# Reshaping a minibinder against a Rhodobacterales cysteine-rich protein

The target is a cysteine-rich VLP domain-containing protein from Rhodobacterales, or possibly one domain of it.

Target sequence: MTHAAQPRLANALPVRNVPQEALLRLDLEPFHVAAEPQLSACPMGETGICRNPFCSARFVPVRPHQLYCSAACRKSDDQEFRAVGLRAAPALLAWQMGRYAPKGTALADLSRAGRNYYSALAAQWLRDRRRRMHLAEELR

The 93-residue starting minibinder: GIEFENPKTPEEAIEIMKRFARGGREATSPEEIDQLERDLKRFQIVFNKFAREYRAAVGNISKEDEDILAVIAAYFGFIFKRYRETREALRRQ

This is the structural model for those sequences.
């Protein structure tokens, strides 16, 4: 039995009558919308190969842009994205909090630490996904 | 069918799993698939026991080994599904 990597913020902030999403006000479109032309030109994965790195099975998409062979694989990968995203978020926020801070200040140091941490995390994550995809490809 | 010795390492286990995947792709009769399915069920039992014992024996399993075990565990369902579909396709010939 698998537990989600993080409880939803709704569970930590029990606001009756107000959906969790309404408490967070971000105007920027989701990445897949904002970067649609770039993703169309350079997709992050191959059509017909399940994007869950543990799976990577070949499948026949039943809808355009279907990324996963099954709902179970989609949910599994979504949990991974949420777990990594939660880990990355403090670093990204620290980076932005101090991006204009004068050199030599503690805030500037924190900003650089956030940027460097995110960069290292993302690189490790990509290598780890590719390794799992390669292992799974041998079973495909 | 596929005969195998009990794996002693995650690398040995994934090599066995590859043979089951390849066997399904190469099968030419429903009877071959029936035998593969029986053997894969047996391997699943052996693998689950191996994975538990291996984790216990090494204590602090490497990331590399844990990922191999996780990939194998995830793939049983896919291979069983592929066997069912292949058997059905072969019966229609």
């Amino acid at each position: 039995m698998t537990h989600a990597a993080q409880p939803r913020l709704a569970n930590a902030l029990p606001v009756r009558n107000v959906p969790q999403e309404a408490l967070l006000r971000l105007d920027l479109e989701p990445f897949h919308v904002a970067a649609e032309p770039q993703l169309s030109a350079c997709p992050m994965g191959e059509t017909g190969i399940c994007r869950n790195p543990f799976c990577s099975a070949r499948f026949v998409p039943v809808r355009p842009h279907q990324l996963y062979c099954s709902a179970a694989c989609r949910k599994s990968d979504d949990q991974e994205f949420r777990a990594v995203g939660l880990r990355a978020a403090p670093a990204l926020l620290a980076w932005q909090m101090g991006r204009y801070a004068p050199k030599g200040t503690a805030l500037a140091d924190l900003s650089r630490a956030g940027r460097n941490y995110y960069s290292a995390l993302a690189a490790q994550w990509l290598r780890d996904r590719r390794r799992r995809m390669h292992l799974a490809e041998e079973l495909r | 069918g596929i005969e195998f010795e009990n794996p002693k390492t995650p690398e040995e286990a994934i090599e066995i799993m590859k043979r089951f995947a390849r066997g399904g792709r190469e099968a030419t009769s429903p009877e071959e698939i029936d035998q593969l399915e029986r053997d894969l069920k047996r391997f699943q039992i052996v693998f689950n026991k191996f994975a538990r014992e291996y984790r216990a024996a090494v204590g602090n399993i490497s990331k590399e080994d844990e990922d191999i075990l996780a990939v194998i565990a995830a793939y049983f369902g896919f291979i069983f599904k592929r066997y069912r579909e292949t058997r059905e396709a072969l019966r229609r010939q």

The site combines a target helix, charged around Asp128, Arg131 and Arg132 and hydrophobic at Leu135, Ala136 and Leu139, with a loop carrying Phe54 and Cys55. The binder meets it with helices 1 and 3.

All structures and binding outcomes here are computed predictions, not laboratory measurements. Each mutant is built on, and compared with, the best design so far, called the baseline. Substitutions always refer to the binder.

## Tyr75Gln

Does Tyr75Gln favour or disfavour binding?

Result: It strongly favours predicted binding, and this mutant becomes the baseline.

On helix 3, tyrosine touches the target's Cys55 and Leu139 and hydrogen-bonds to the Cys55 backbone. Glutamine keeps the Leu139 contact but bonds to the target's Phe54 backbone, while binder Arg82 gains a hydrogen bond to the Leu139 backbone. A slimmer polar side chain may let the helix settle more closely.

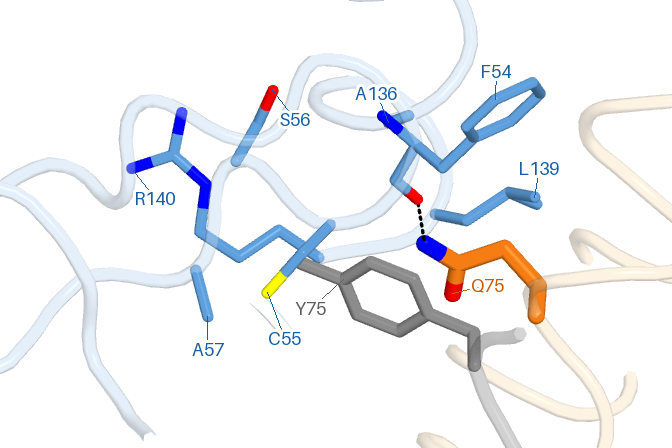
Tyr75Gln near target Phe54, Cys55 and Leu139, with the old side chain gray, the new one orange and target residues blue. Dashes in these pictures mark polar contacts in a single prediction; only those that persist from model to model count as bonds in the text.

## Ala70Phe

Would binding suffer with Ala70Phe?

Result: Yes, predicted binding suffers badly, so Ala70 stays.

This helix 3 alanine only grazes the target's Phe54. Phenylalanine rests against that ring, but binder Asp67 loses its packing against target Arg131. The extra bulk may disturb how the helix sits.

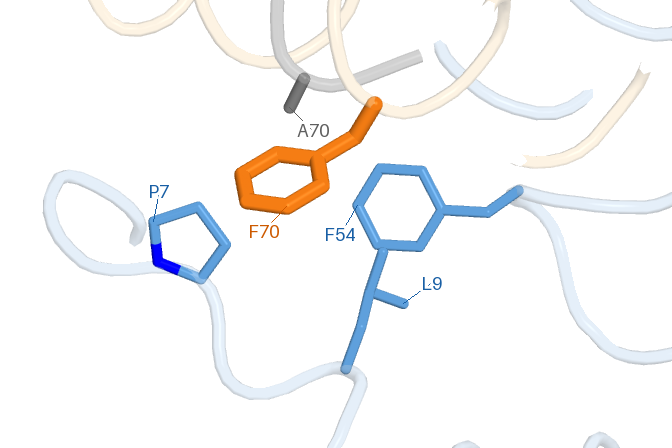
Ala70Phe beside target Pro7, Leu9 and Phe54.

## Arg82Asp

Does Arg82Asp hold the target more firmly than the baseline does?

Result: No, the predicted hold is far weaker. Arg82 stays.

Arginine reaches from helix 3 to hydrogen-bond with the target's Leu139 backbone, whereas aspartate merely brushes target Arg140. Short and negatively charged, it probably cannot replace arginine as a long hydrogen-bond donor.

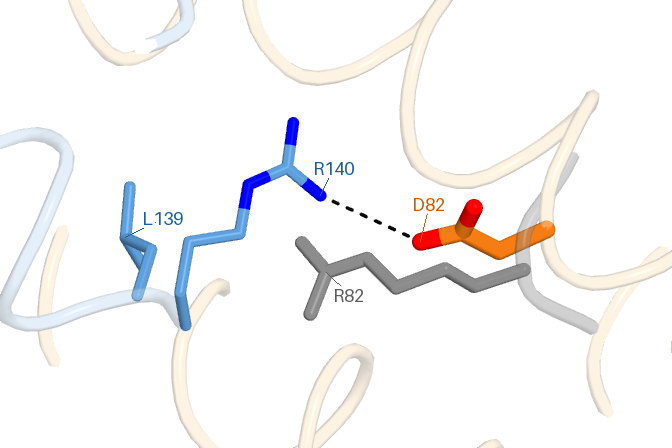
Arg82Asp beside target Leu139 and Arg140.

## Ile14Val

Does Ile14Val help or hinder binding?

Result: It greatly hinders predicted binding and is dropped.

Both side chains reach from helix 1 to the target's Leu135, but with valine, binder Lys18 and Ala21 lose touch with target Leu139. Valine is one carbon smaller, suggesting that hydrophobic bulk here supports packing further along the helix.

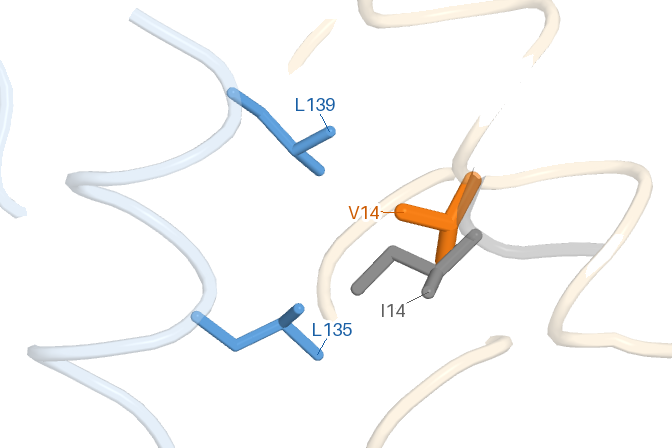
Ile14Val with target Leu135 and Leu139.

## Gln75Met

Would Gln75Met weaken binding?

Result: Yes, predicted binding falls sharply, so Gln75 remains.

Glutamine hydrogen-bonds to the target's Phe54 backbone, which methionine's side chain is poorly equipped to do. That is a plausible cause, but this mutant cannot be placed reliably on the target, so its contacts are unknown.

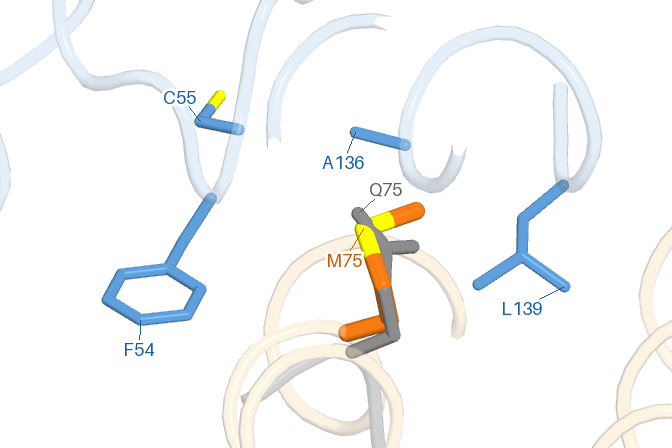
Gln75Met with target Phe54, Cys55, Ala136 and Leu139.

## Val71Tyr

Is the target bound more tightly with Val71Tyr?

Result: No, far less tightly in the prediction. Val71 stays.

This helix 3 valine nestles among the target's Phe54, Arg132, Leu135 and Ala136. Tyrosine is probably too large for the space, although there is no trustworthy modelled arrangement to confirm it.

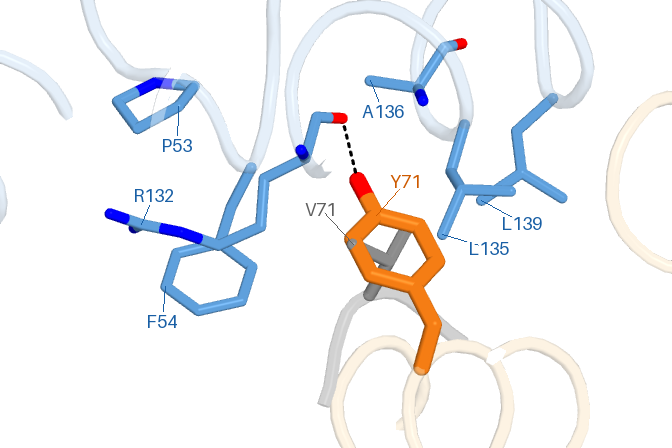
Val71Tyr among target Phe54, Arg132, Leu135 and Ala136.

## Ile68Leu

Is Ile68Leu favourable or unfavourable for binding?

Result: It is predicted to be very unfavourable, so Ile68 is retained.

Either helix 3 residue touches the target's Leu135. With leucine, however, binder Ala21, Asp67 and Val71 lose their packing against target Leu139, Arg131 and Arg132, respectively. The side chains are equal in size, so their different branching may shift the fit.

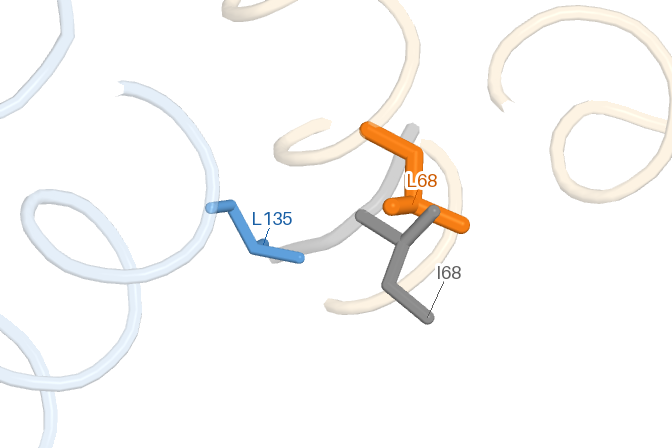
Ile68Leu next to target Leu135.

## Phe78Asn

Would binding suffer if Phe78Asn were made?

Result: No, predicted binding improves, and Asn78 joins the baseline.

Phenylalanine on helix 3 lies against the target's Phe54, Cys55 and Cys73, while asparagine only skims Cys55 and Ala57. Meanwhile, binder Gln75 gains a hydrogen bond to the target's Cys55 backbone, and binder Ile14 reaches target Leu139. Removing the ring may let other residues fit better.

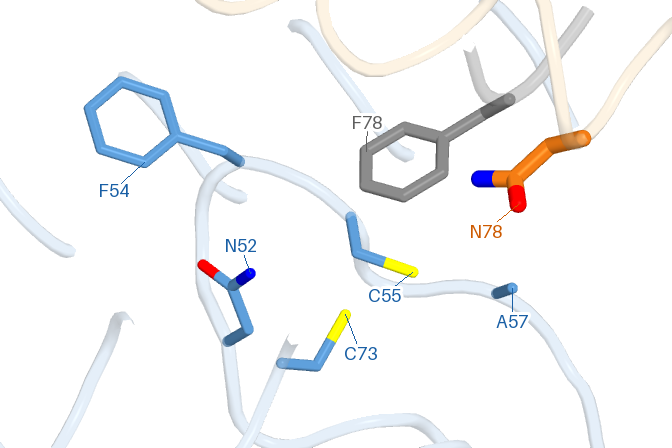
Phe78Asn near target Phe54, Cys55, Ala57 and Cys73.

## Asp67Val

Does Asp67Val give a firmer hold than the baseline?

Result: No, the predicted hold is about as firm, and the baseline stands.

Valine removes a negative charge on helix 3 near the target's Asp128 and still touches its Arg132. Binder Glu64 trades packing for a salt bridge with target Arg131, but binder Ile68 loses target Leu135. These changes may cancel out.

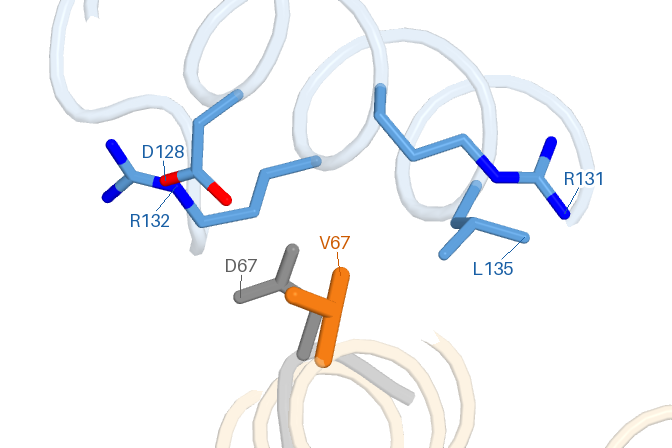
Asp67Val beside target Asp128, Arg131 and Arg132.

## Ile14Tyr and Asp67Met

Do Ile14Tyr and Asp67Met together favour or disfavour binding?

Result: They favour predicted binding, and both are carried forward.

Tyrosine keeps isoleucine's contacts with the target's Leu135 and Leu139 and adds a hydrogen bond to the Leu135 backbone. Methionine removes the like-charge pairing with target Asp128 and lies along that residue, Arg131 and Arg132. Binder Glu64 gains a salt bridge to target Arg131, while binder Lys18 loses its bridge to target Glu138. Either substitution, or both, could account for the gain.

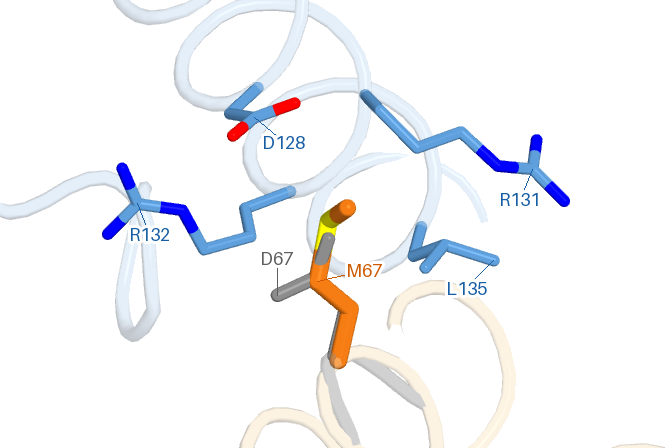
Asp67Met beside target Asp128, Arg131 and Arg132.

## Tyr14Glu

Would Tyr14Glu harm binding?

Result: Yes, binding is predicted to weaken, so Tyr14 stays.

Glutamate gives up tyrosine's hydrogen bond and its packing against the target's Leu135 and Leu139, and puts a negative charge near target Glu138. Binder Lys18 regains its salt bridge to Glu138, apparently without making up the loss.

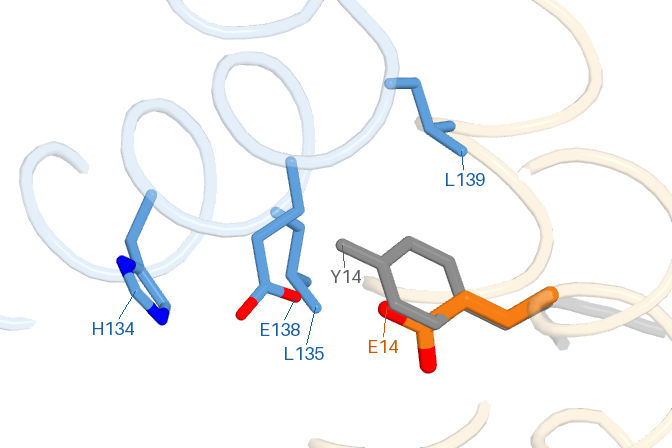
Tyr14Glu near target Leu135, Glu138 and Leu139.

## Val71Ile

Does Val71Ile leave the target more firmly bound?

Result: No, about as firmly in the prediction. The baseline keeps valine.

Isoleucine touches the same target residues, Phe54, Arg132, Leu135 and Ala136, and binder Met67 now also reaches Leu135. The space seems to tolerate an extra carbon without rewarding it.

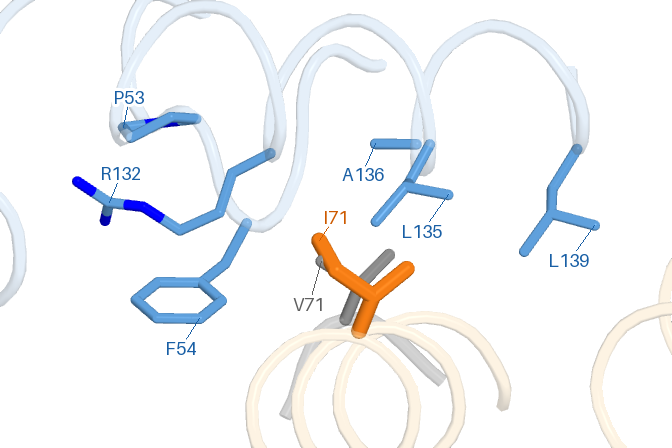
Val71Ile among target Phe54, Arg132, Leu135 and Ala136.

## Tyr14Phe

Does Tyr14Phe help or hurt binding?

Result: It is predicted to do neither, and Tyr14 remains.

Phenylalanine loses the hydrogen bond to the target's Leu135 backbone but still covers Leu135 and Leu139. It also touches target Glu138, which regains its salt bridge with binder Lys18. The ring therefore seems more important than the hydroxyl.

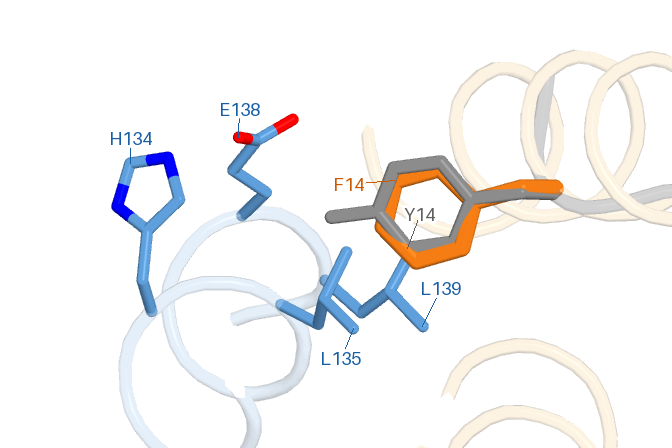
Tyr14Phe near target Leu135, Glu138 and Leu139.

## Val71Ile and Asn78Met

Would binding suffer with both Val71Ile and Asn78Met?

Result: Yes, predicted binding declines, and neither is kept.

Methionine presses against the target's Phe54 and Cys55, on a loop that asparagine only skims, and binder positions 71 and 75 both lose target Ala136. Since Val71Ile alone is roughly neutral, Met78 is the likelier cause, consistent with phenylalanine also faring worse than asparagine there.

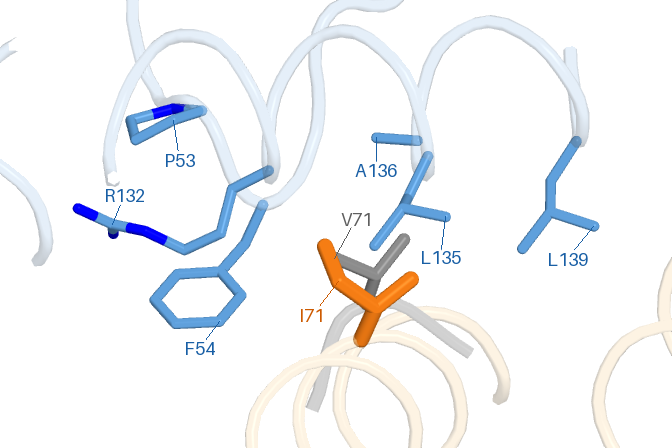
Val71Ile in the double mutant, with target Phe54, Arg132, Leu135 and Ala136.

## Lys18Val

Does Lys18Val tighten the hold on the target?

Result: No, the predicted hold is much the same, so Lys18 stays.

Both residues touch the target's Leu139 from helix 1. In this baseline lysine has no salt bridge to target Glu138, which may explain why its charge is dispensable.

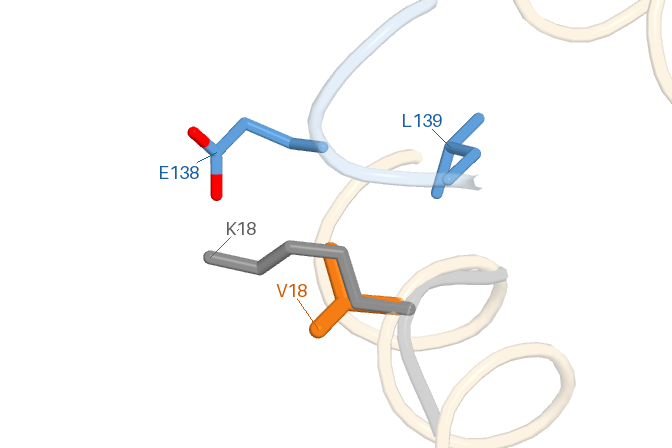
Lys18Val beside target Glu138 and Leu139.

## Lys63Tyr and Arg82Leu

Do Lys63Tyr and Arg82Leu together favour or disfavour binding?

Result: They disfavour predicted binding, and the baseline is unchanged.

On helix 3, tyrosine replaces lysine's salt bridge to target Asp128 with a hydrogen bond and packing. Leucine loses arginine's hydrogen bond to the target's Leu139 backbone and its contact with Arg140, finding no lasting partner. The Arg82Asp outcome makes position 82 a suspect, but neither substitution is tested alone.

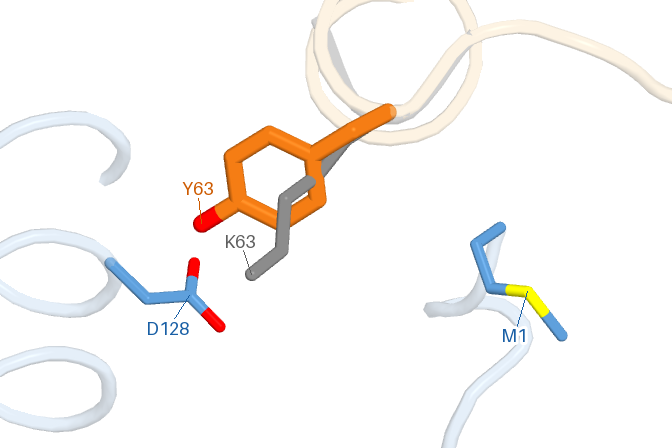
Lys63Tyr near target Met1 and Asp128, with the old binder laid onto the new pose.

## The best design

The best design of the series carries Ile14Tyr, Asp67Met, Tyr75Gln and Phe78Asn. It is predicted to bind far better than the start, with a confidently modelled interface.

Final sequence: GIEFENPKTPEEAYEIMKRFARGGREATSPEEIDQLERDLKRFQIVFNKFAREYRAAVGNISKEDEMILAVIAAQFGNIFKRYRETREALRRQ

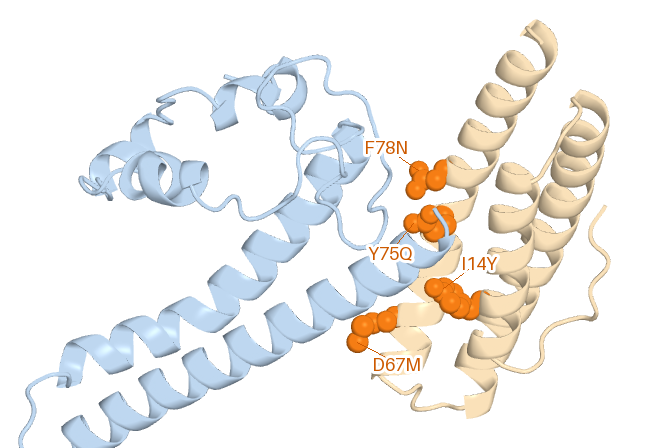
The final complex, with the target pale blue, the binder pale orange and side chains that differ from the start as orange spheres.

## What this target wants from a binder

The predictions favour hydrophobic cover for the target's Phe54, Leu135 and Leu139. On binder helix 3, that means valine or isoleucine at 71, a small alanine at 70, and isoleucine over leucine at 68. On helix 1, tyrosine and phenylalanine serve about equally at 14, while Met17, Ala21 and either lysine or valine at 18 gather around target Leu139.

They also favour polar side chains that reach the target's backbone: binder Gln75 to Phe54 and Cys55, and binder Arg82 to Leu139. At the target's charged patch, binder Met67 lies alongside salt bridges from binder Lys63 to Asp128 and binder Glu64 to Arg131, although their separate contributions are unresolved.

The predictions argue against bulky rings at binder positions 70, 71 and 75, methionine at 75, valine or glutamate at 14, and giving up arginine at 82. At 78 they prefer a small, polar asparagine to larger hydrophobic residues, even though it touches the target less.